Mutations in a nanobody modelled against a TNT domain-containing protein

Target, a TNT domain-containing protein from Eubacteriales (possibly a single domain of it): MPAGTIIDRYGSQWGKYTSPAGVPYEQRALPYIENPNAYHKYEVLKPIDNVTISEIAPAFEQVGGGIQYELPNNIKKLKELDYIKEIK

Starting nanobody, numbered sequentially along the chain: QVQLVESGGGLVQAGGSLRLSCAASGFTVSSYSMWWYRQAPGKEREWVAAINANGGDTWYADSVKGRFTISRDNAKNTVYLQMNSLKPEDTAVYYCNVELRGRGGYIGDYWGQGTQVTVSA

Predicted complex (target, then binder):
Amino acid sequence: MPAGTIIDRYGSQWGKYTSPAGVPYEQRALPYIENPNAYHKYEVLKPIDNVTISEIAPAFEQVGGGIQYELPNNIKKLKELDYIKEIK
Amino acid sequence: QVQLVESGGGLVQAGGSLRLSCAASGFTVSSYSMWWYRQAPGKEREWVAAINANGGDTWYADSVKGRFTISRDNAKNTVYLQMNSLKPEDTAVYYCNVELRGRGGYIGDYWGQGTQVTVSA
């Protein structure tokens, strides 16, 4: 994952699953109502290796089809190592 | 079936110690970050501690640093919270929590029923 990549997540900093920024909410196939307060966006500062890319399946009456990035570590650790920073 | 069951709470005097357990079933605790929250009466839930899947790194809220230790026993599929030097302000229901995701996306966000910790002056 190259530096400058913009990724986002609905969830805590203890997770490691993200998407390309701006993937529509229904493509994420989450079972709950979209909560903007759980939304976080990150910029990649240094190249991140060992990222798994997959397509989100339909679930929870949502279409799915969005891209998921499984990072090699949780958000908290990647921020501590200066791989990512949170942006607005 | 995914389940988290907390235990080890109770009544303890200030300065005392307790060890909480979070027994997990339906998934492997070493594969996910797991964390403890607590909720005091009339207050919002607050994060207490977390343990990373990879390498076992740990994090603590400032209010518990140096007093609490989160750990994991993979053979027992259990996460622990060792609480030392307890204060009345630590009185709360303690919950463990995990978010499960896989290659196909979100699976579930799981909480235990909680275990009551009461610290008397």

All structures and effects described here are computed predictions, and none was measured experimentally.

1. Arg101Pro sharply diminished predicted affinity versus the starting design. In CDR3, Arg101 had lain against target Tyr17 and made hydrogen bonds involving its own backbone and Tyr17, and the backbone of target Tyr10, despite sitting near the like charge of target Arg9. Proline lacks both the long side chain and the backbone NH, and the candidate could not be placed reliably on the target. This binding arrangement apparently depended on the arginine.

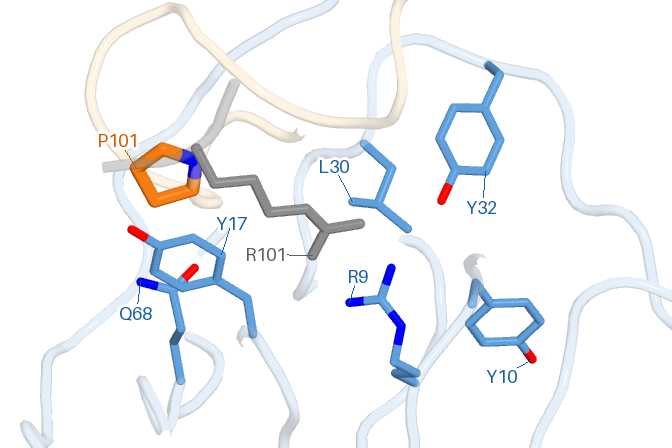
Arg101Pro beside target Arg9, Tyr10 and Tyr17, with the old side chain in gray, the new one in orange and target residues in blue. Each close-up shows one of several predicted models, with close polar atoms joined by dashes; a bond that most other predictions lack is treated as absent in the text.

2. Per the model, Gly102Leu probably impaired recognition of the target. The backbone of CDR3 Gly102 had hydrogen-bonded to Gln68 on a target strand, whereas leucine gave no dependable pose. With the loop lying as it did, the position may have needed glycine's small size or conformational freedom.

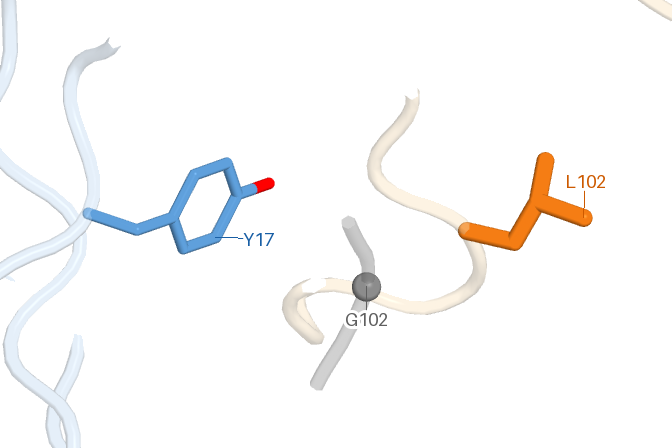
Gly102Leu laid onto the incumbent's pose, near target Tyr17.

3. The computed verdict on Arg101Pro/Gly102Ser was greatly reduced binding. These CDR3 positions had linked the nanobody to target Tyr10, Tyr17 and Gln68, and the model found no convincing complex once both were changed. The proline alone had been similarly damaging, so the effect of serine remained unknown, beyond its failure to compensate.

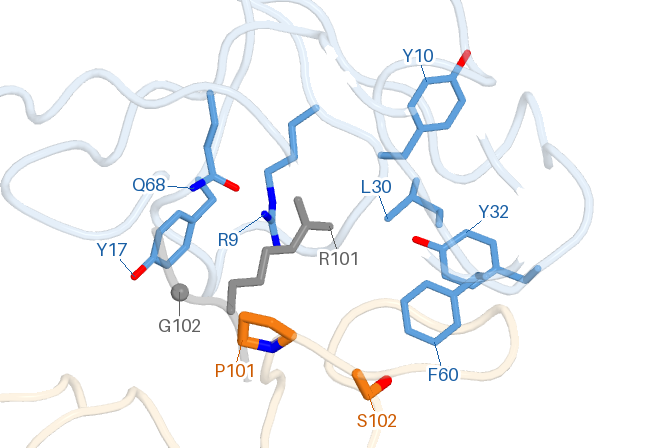
Arg101Pro/Gly102Ser laid onto the incumbent's pose, near target Tyr10, Tyr17 and Gln68.

4. With Ser33Val/Arg103His, predicted affinity fell far below the incumbent's. CDR1 Ser33 had rested against target Trp14 and hydrogen-bonded to that residue's backbone and to target Asn74, while the backbone of CDR3 Arg103 had bonded to target Ser54. The candidate's placement was uncertain. Valine has no hydroxyl, a plausible liability in this polar spot, but the two mutations were not tested separately.

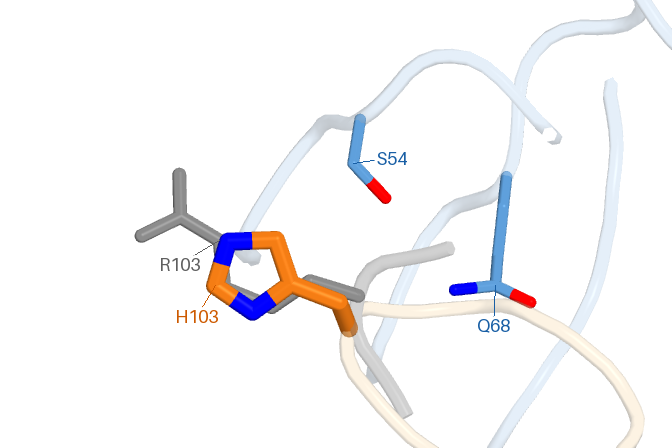
Arg103His laid onto the incumbent's pose, near target Ser54 and Gln68.

5. The model indicated that Arg101Met probably impaired recognition severely. Methionine kept a long side chain and a backbone NH, and removed the positive charge near target Arg9, yet no reliable pose emerged. Together with the proline result, this suggested that the starting arrangement needed arginine's polar guanidinium group, perhaps for the bond to the backbone of target Tyr10.

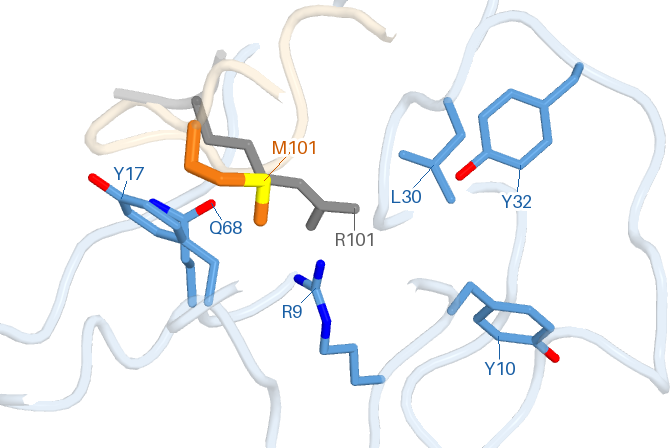
Arg101Met laid onto the incumbent's pose, near target Arg9, Tyr10 and Tyr17.

6. For Gly104Trp, the predicted verdict was reduced binding. CDR3 Gly104 had formed a main-chain hydrogen bond with the backbone of Ala57 in a target loop. The tryptophan candidate had no well-defined position on the target, possibly because a large aromatic ring could not be accommodated where the chains approached so closely.

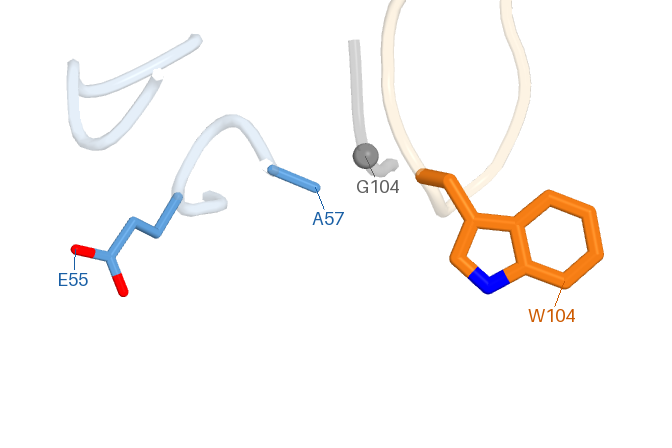
Gly104Trp laid onto the incumbent's pose, near target Glu55 and Ala57.

7. Trp35Ile/Tyr106Asn greatly improved predicted affinity over the incumbent. At CDR1 position 35, the smaller isoleucine packed against target Trp14, as tryptophan had. In CDR3, Tyr106 had lain among target Leu30, Pro31, Tyr32 and Phe60; asparagine instead hydrogen-bonded to the backbone of target Ala57 and touched Ala59.

The pose also shifted. Nanobody Glu99 and Ile107 came against target Tyr17, and Arg101 left the repulsive neighbourhood of target Arg9 for a salt bridge with target Glu70. The backbone bonds from Gly102 to target Gln68 and from Arg103 to target Ser54 were lost. Shedding two bulky rings may have let the nanobody seat better, although this comparison could not divide the credit. The candidate became the incumbent.

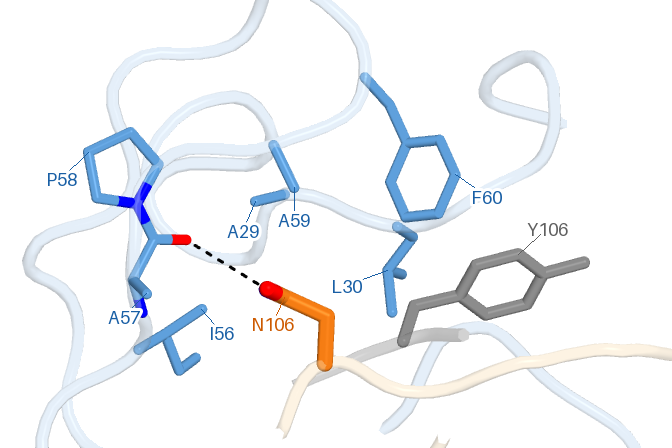
Tyr106Asn with target Leu30, Ala57, Ala59 and Phe60.

8. According to the model, Trp59Gln/Ile107Phe probably damaged recognition severely. CDR2 Trp59 had packed between target Trp14 and the helical residues Lys76, Lys77 and Glu80, also hydrogen-bonding to Glu80. CDR3 Ile107 had fitted against target Tyr17 and Leu30. The candidate yielded no trustworthy complex. Glutamine lacks the broad face of an indole and phenylalanine is bulkier than isoleucine, so either could have been responsible.

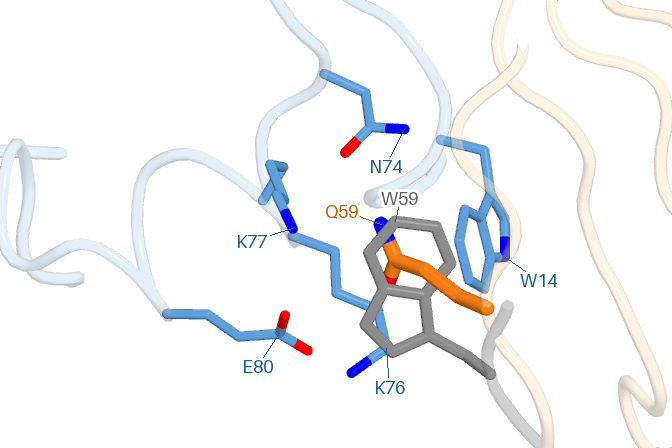
Trp59Gln with target Trp14, Lys76, Lys77 and Glu80.

9. The computed verdict on Arg101Pro, now made in the Ile35/Asn106 background, was improved binding. In the shifted pose, Arg101 had a backbone hydrogen bond to target Tyr17, a hydrogen bond to Gln68 and the salt bridge to Glu70. Proline kept only the packing against Tyr17, and nanobody Asn106 lost contact with target Ala59. These losses did not explain the gain; proline may have stiffened CDR3 in a shape suited to the new pose. The mutation that had been so costly in the first candidate was carried forward.

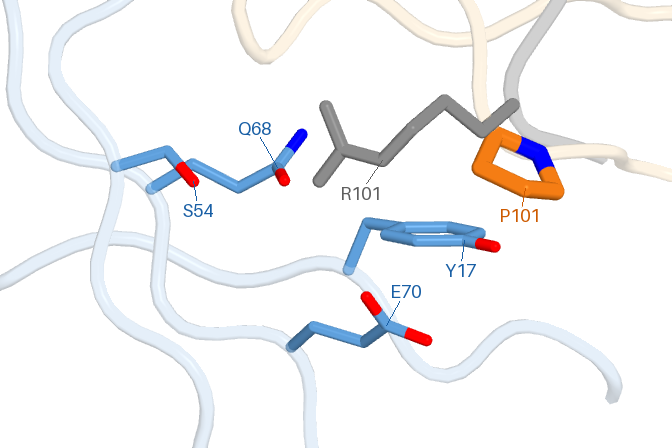
Arg101Pro with target Tyr17, Gln68 and Glu70.

10. Predicted affinity dropped steeply with Trp59Met/Gly104Tyr. The incumbent had used Trp59 against target Trp14 and the adjoining helix, and Gly104 for its backbone bond to target Ala57. The model could not settle on a pose for the candidate. Methionine cannot reproduce the indole's hydrogen bond to target Glu80, and tyrosine again put an aromatic ring at position 104, so both mutations were suspect.

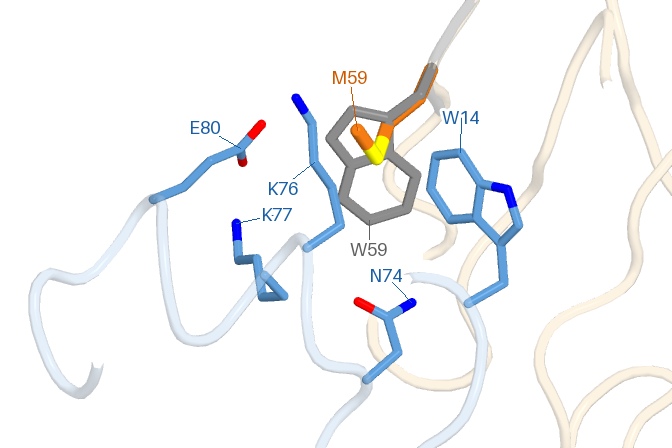
Trp59Met laid onto the incumbent's pose, near target Trp14, Lys76, Lys77 and Glu80.

11. Per the model, Asn52Met probably caused a large loss of recognition. The amide of CDR2 Asn52 had hydrogen-bonded to Asn73 and Asn74 in a target loop. Methionine is longer and nonpolar, and no credible pose remained. This single mutation suggested that the site required a compact hydrogen-bonding partner.

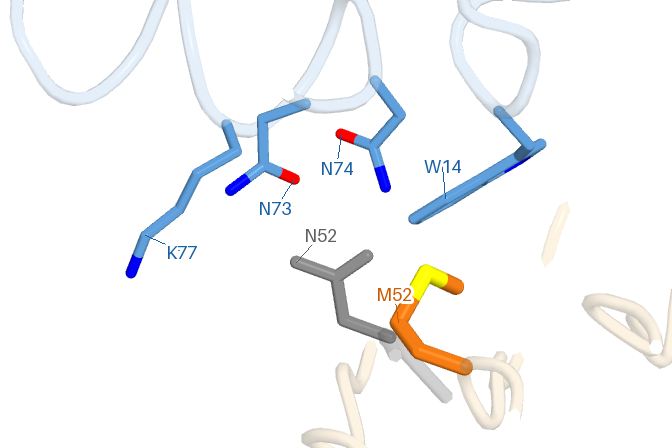
Asn52Met with target Asn73 and Asn74.

12. The verdict on Gly102Leu/Gly104Pro was improved predicted binding. Gly102 had by now no consistent contact with the target, and leucine gained hydrophobic packing against target Phe60. Pro104 gave up the backbone bond to target Ala57 and only grazed Ser54 and Glu55, while nanobody Pro101 drew away from target Tyr17. The new packing and a less flexible loop could each have helped. Leucine had been unfavorable in the starting design, so its value presumably depended on the shifted pose or the neighbouring prolines. This candidate became the incumbent.

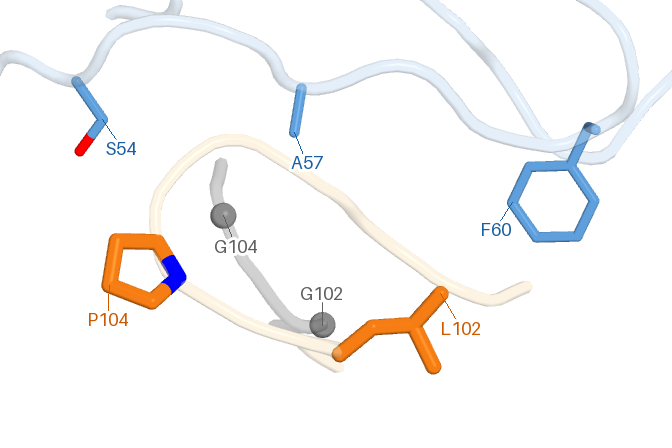
Gly102Leu/Gly104Pro with target Ser54, Ala57 and Phe60.

13. Asn106His diminished predicted affinity versus the incumbent. Like asparagine, histidine packed against target Ala57 and hydrogen-bonded to its backbone. It also reached target Ala59, and nanobody Pro101 regained its packing with target Tyr17. The added contacts did not account for the decline, though the smaller amide may simply have fitted this target loop better.

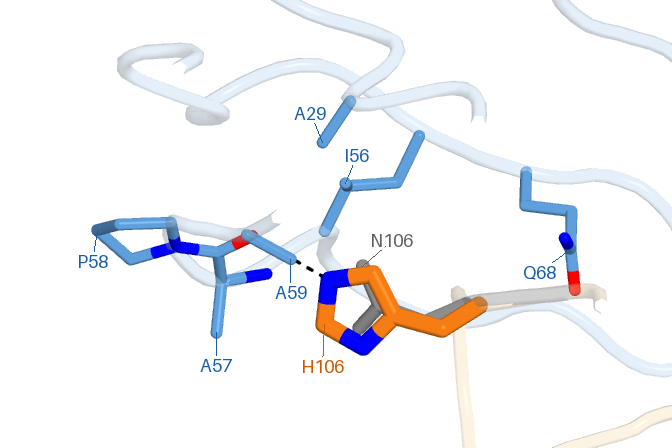
Asn106His with target Ala57, Pro58 and Ala59.

14. In the model, Asp57Asn/Arg103Tyr probably weakened recognition greatly. CDR2 Asp57 had formed a salt bridge with target Lys77; asparagine stayed against the lysine but offered only a neutral hydrogen bond. CDR3 Arg103 had hydrogen-bonded to the backbone of target Pro58, whereas tyrosine found no lasting contact. Each mutation removed a charge and a polar interaction, and their shares of the loss were unresolved.

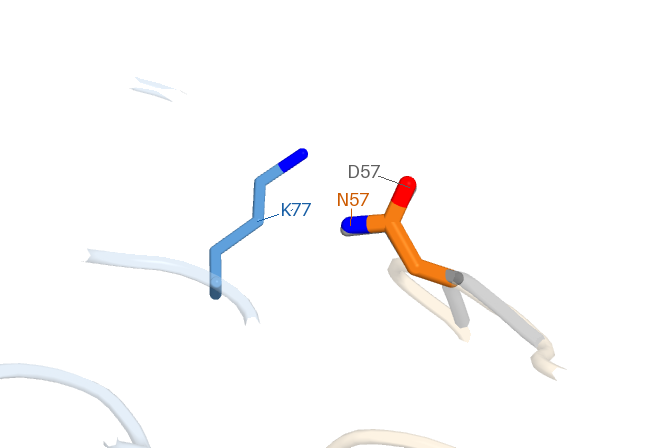
Asp57Asn with target Lys77.

15. The computed verdict on Ile35Met/Asn54Tyr was essentially unchanged binding. Methionine packed against target Trp14 as isoleucine had. CDR2 Asn54 had only brushed target Pro72, and tyrosine made no persistent contact. Unless opposing effects cancelled, position 35 accepted another aliphatic side chain and position 54 mattered little. The incumbent was kept.

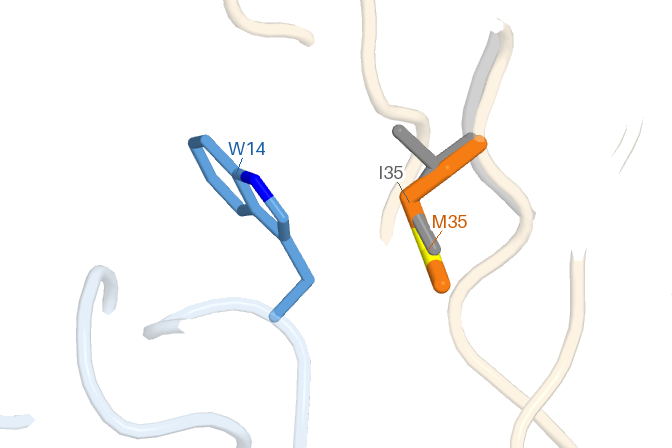
Ile35Met with target Trp14.

16. The reversion Ile35Trp left predicted affinity far below the incumbent's. Both residues packed against target Trp14, so the contacts alone gave no explanation. Since methionine had appeared acceptable, the likeliest reading was that the rigid indole was too bulky here. This candidate isolated position 35 and showed that, in this background, the model strongly preferred isoleucine to the original tryptophan.

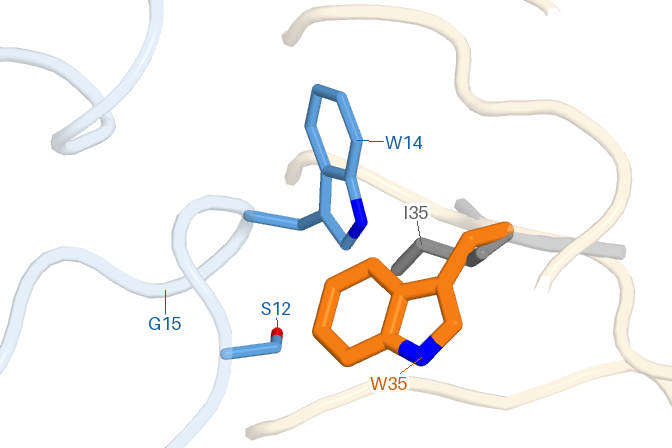
Ile35Trp with target Ser12, Trp14 and Gly15.

17. Per the model, Pro101Ala/Gly108Pro probably impaired recognition heavily. In CDR3, Pro101 had only skimmed target Tyr17, and Gly108 target Pro31. Ala101 packed against Tyr17 and Pro108 against target Phe60, but nanobody Leu102 lost its own contact with Phe60. Moving the proline constraint along the loop may have distorted it, although neither mutation could be blamed individually.

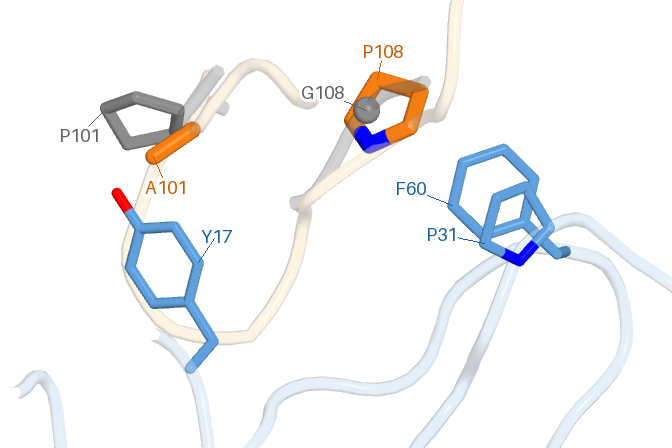
Pro101Ala/Gly108Pro with target Tyr17, Pro31 and Phe60.

The best design overall was candidate 12, carrying Trp35Ile/Arg101Pro/Gly102Leu/Gly104Pro/Tyr106Asn. Its interface was modelled with confidence, and its predicted binding was far better than that of the starting nanobody.

Final sequence: QVQLVESGGGLVQAGGSLRLSCAASGFTVSSYSMIWYRQAPGKEREWVAAINANGGDTWYADSVKGRFTISRDNAKNTVYLQMNSLKPEDTAVYYCNVELPLRPGNIGDYWGQGTQVTVSA

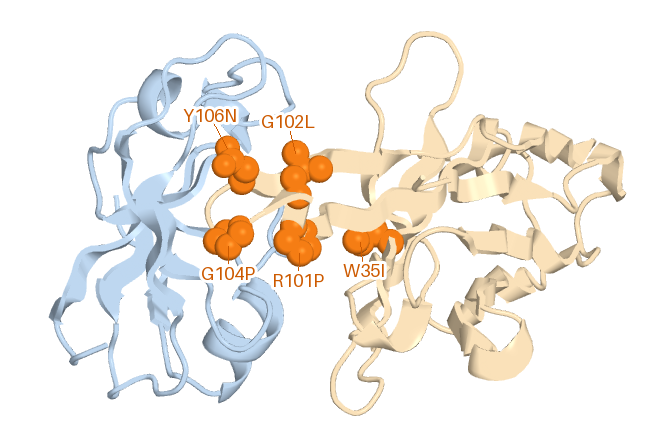
The final complex, with the target in pale blue, the nanobody in pale orange and the side chains that differ from the start as orange spheres.

For this target, the predictions favored surrounding its Trp14 with nanobody Ile35, Trp47, Ala50 and Trp59, with a medium-sized aliphatic residue at 35 and the indole at 59 also covering the target's Lys76–Glu80 helical stretch. They favored small polar side chains at 33 and 52 facing target Asn73 and Asn74, and acidic ones at 57 and 99 opposite target Lys77 and Arg9. In CDR3, the preferred arrangement had prolines at 101 and 104, Leu102 against target Phe60, Ile107 against target Tyr17 and Leu30, and Arg103 and a compact Asn106 bonding to the target backbone at Pro58 and Ala57, respectively. Support for Ser33, Asp57, Trp59, Arg103 and Ile107 came from paired mutations, while Trp47, Ala50 and Glu99 were never varied.

The predictions disfavored tryptophan at 35, methionine at 52, large aromatics at 104 and histidine at 106, as well as the pairs that removed Trp59 or the charges at 57 and 103. Additional contacts did not reliably improve predicted binding, and Pro101 and Leu102 were favored only after the pose had shifted, so they should not be expected to help in a different arrangement of CDR3.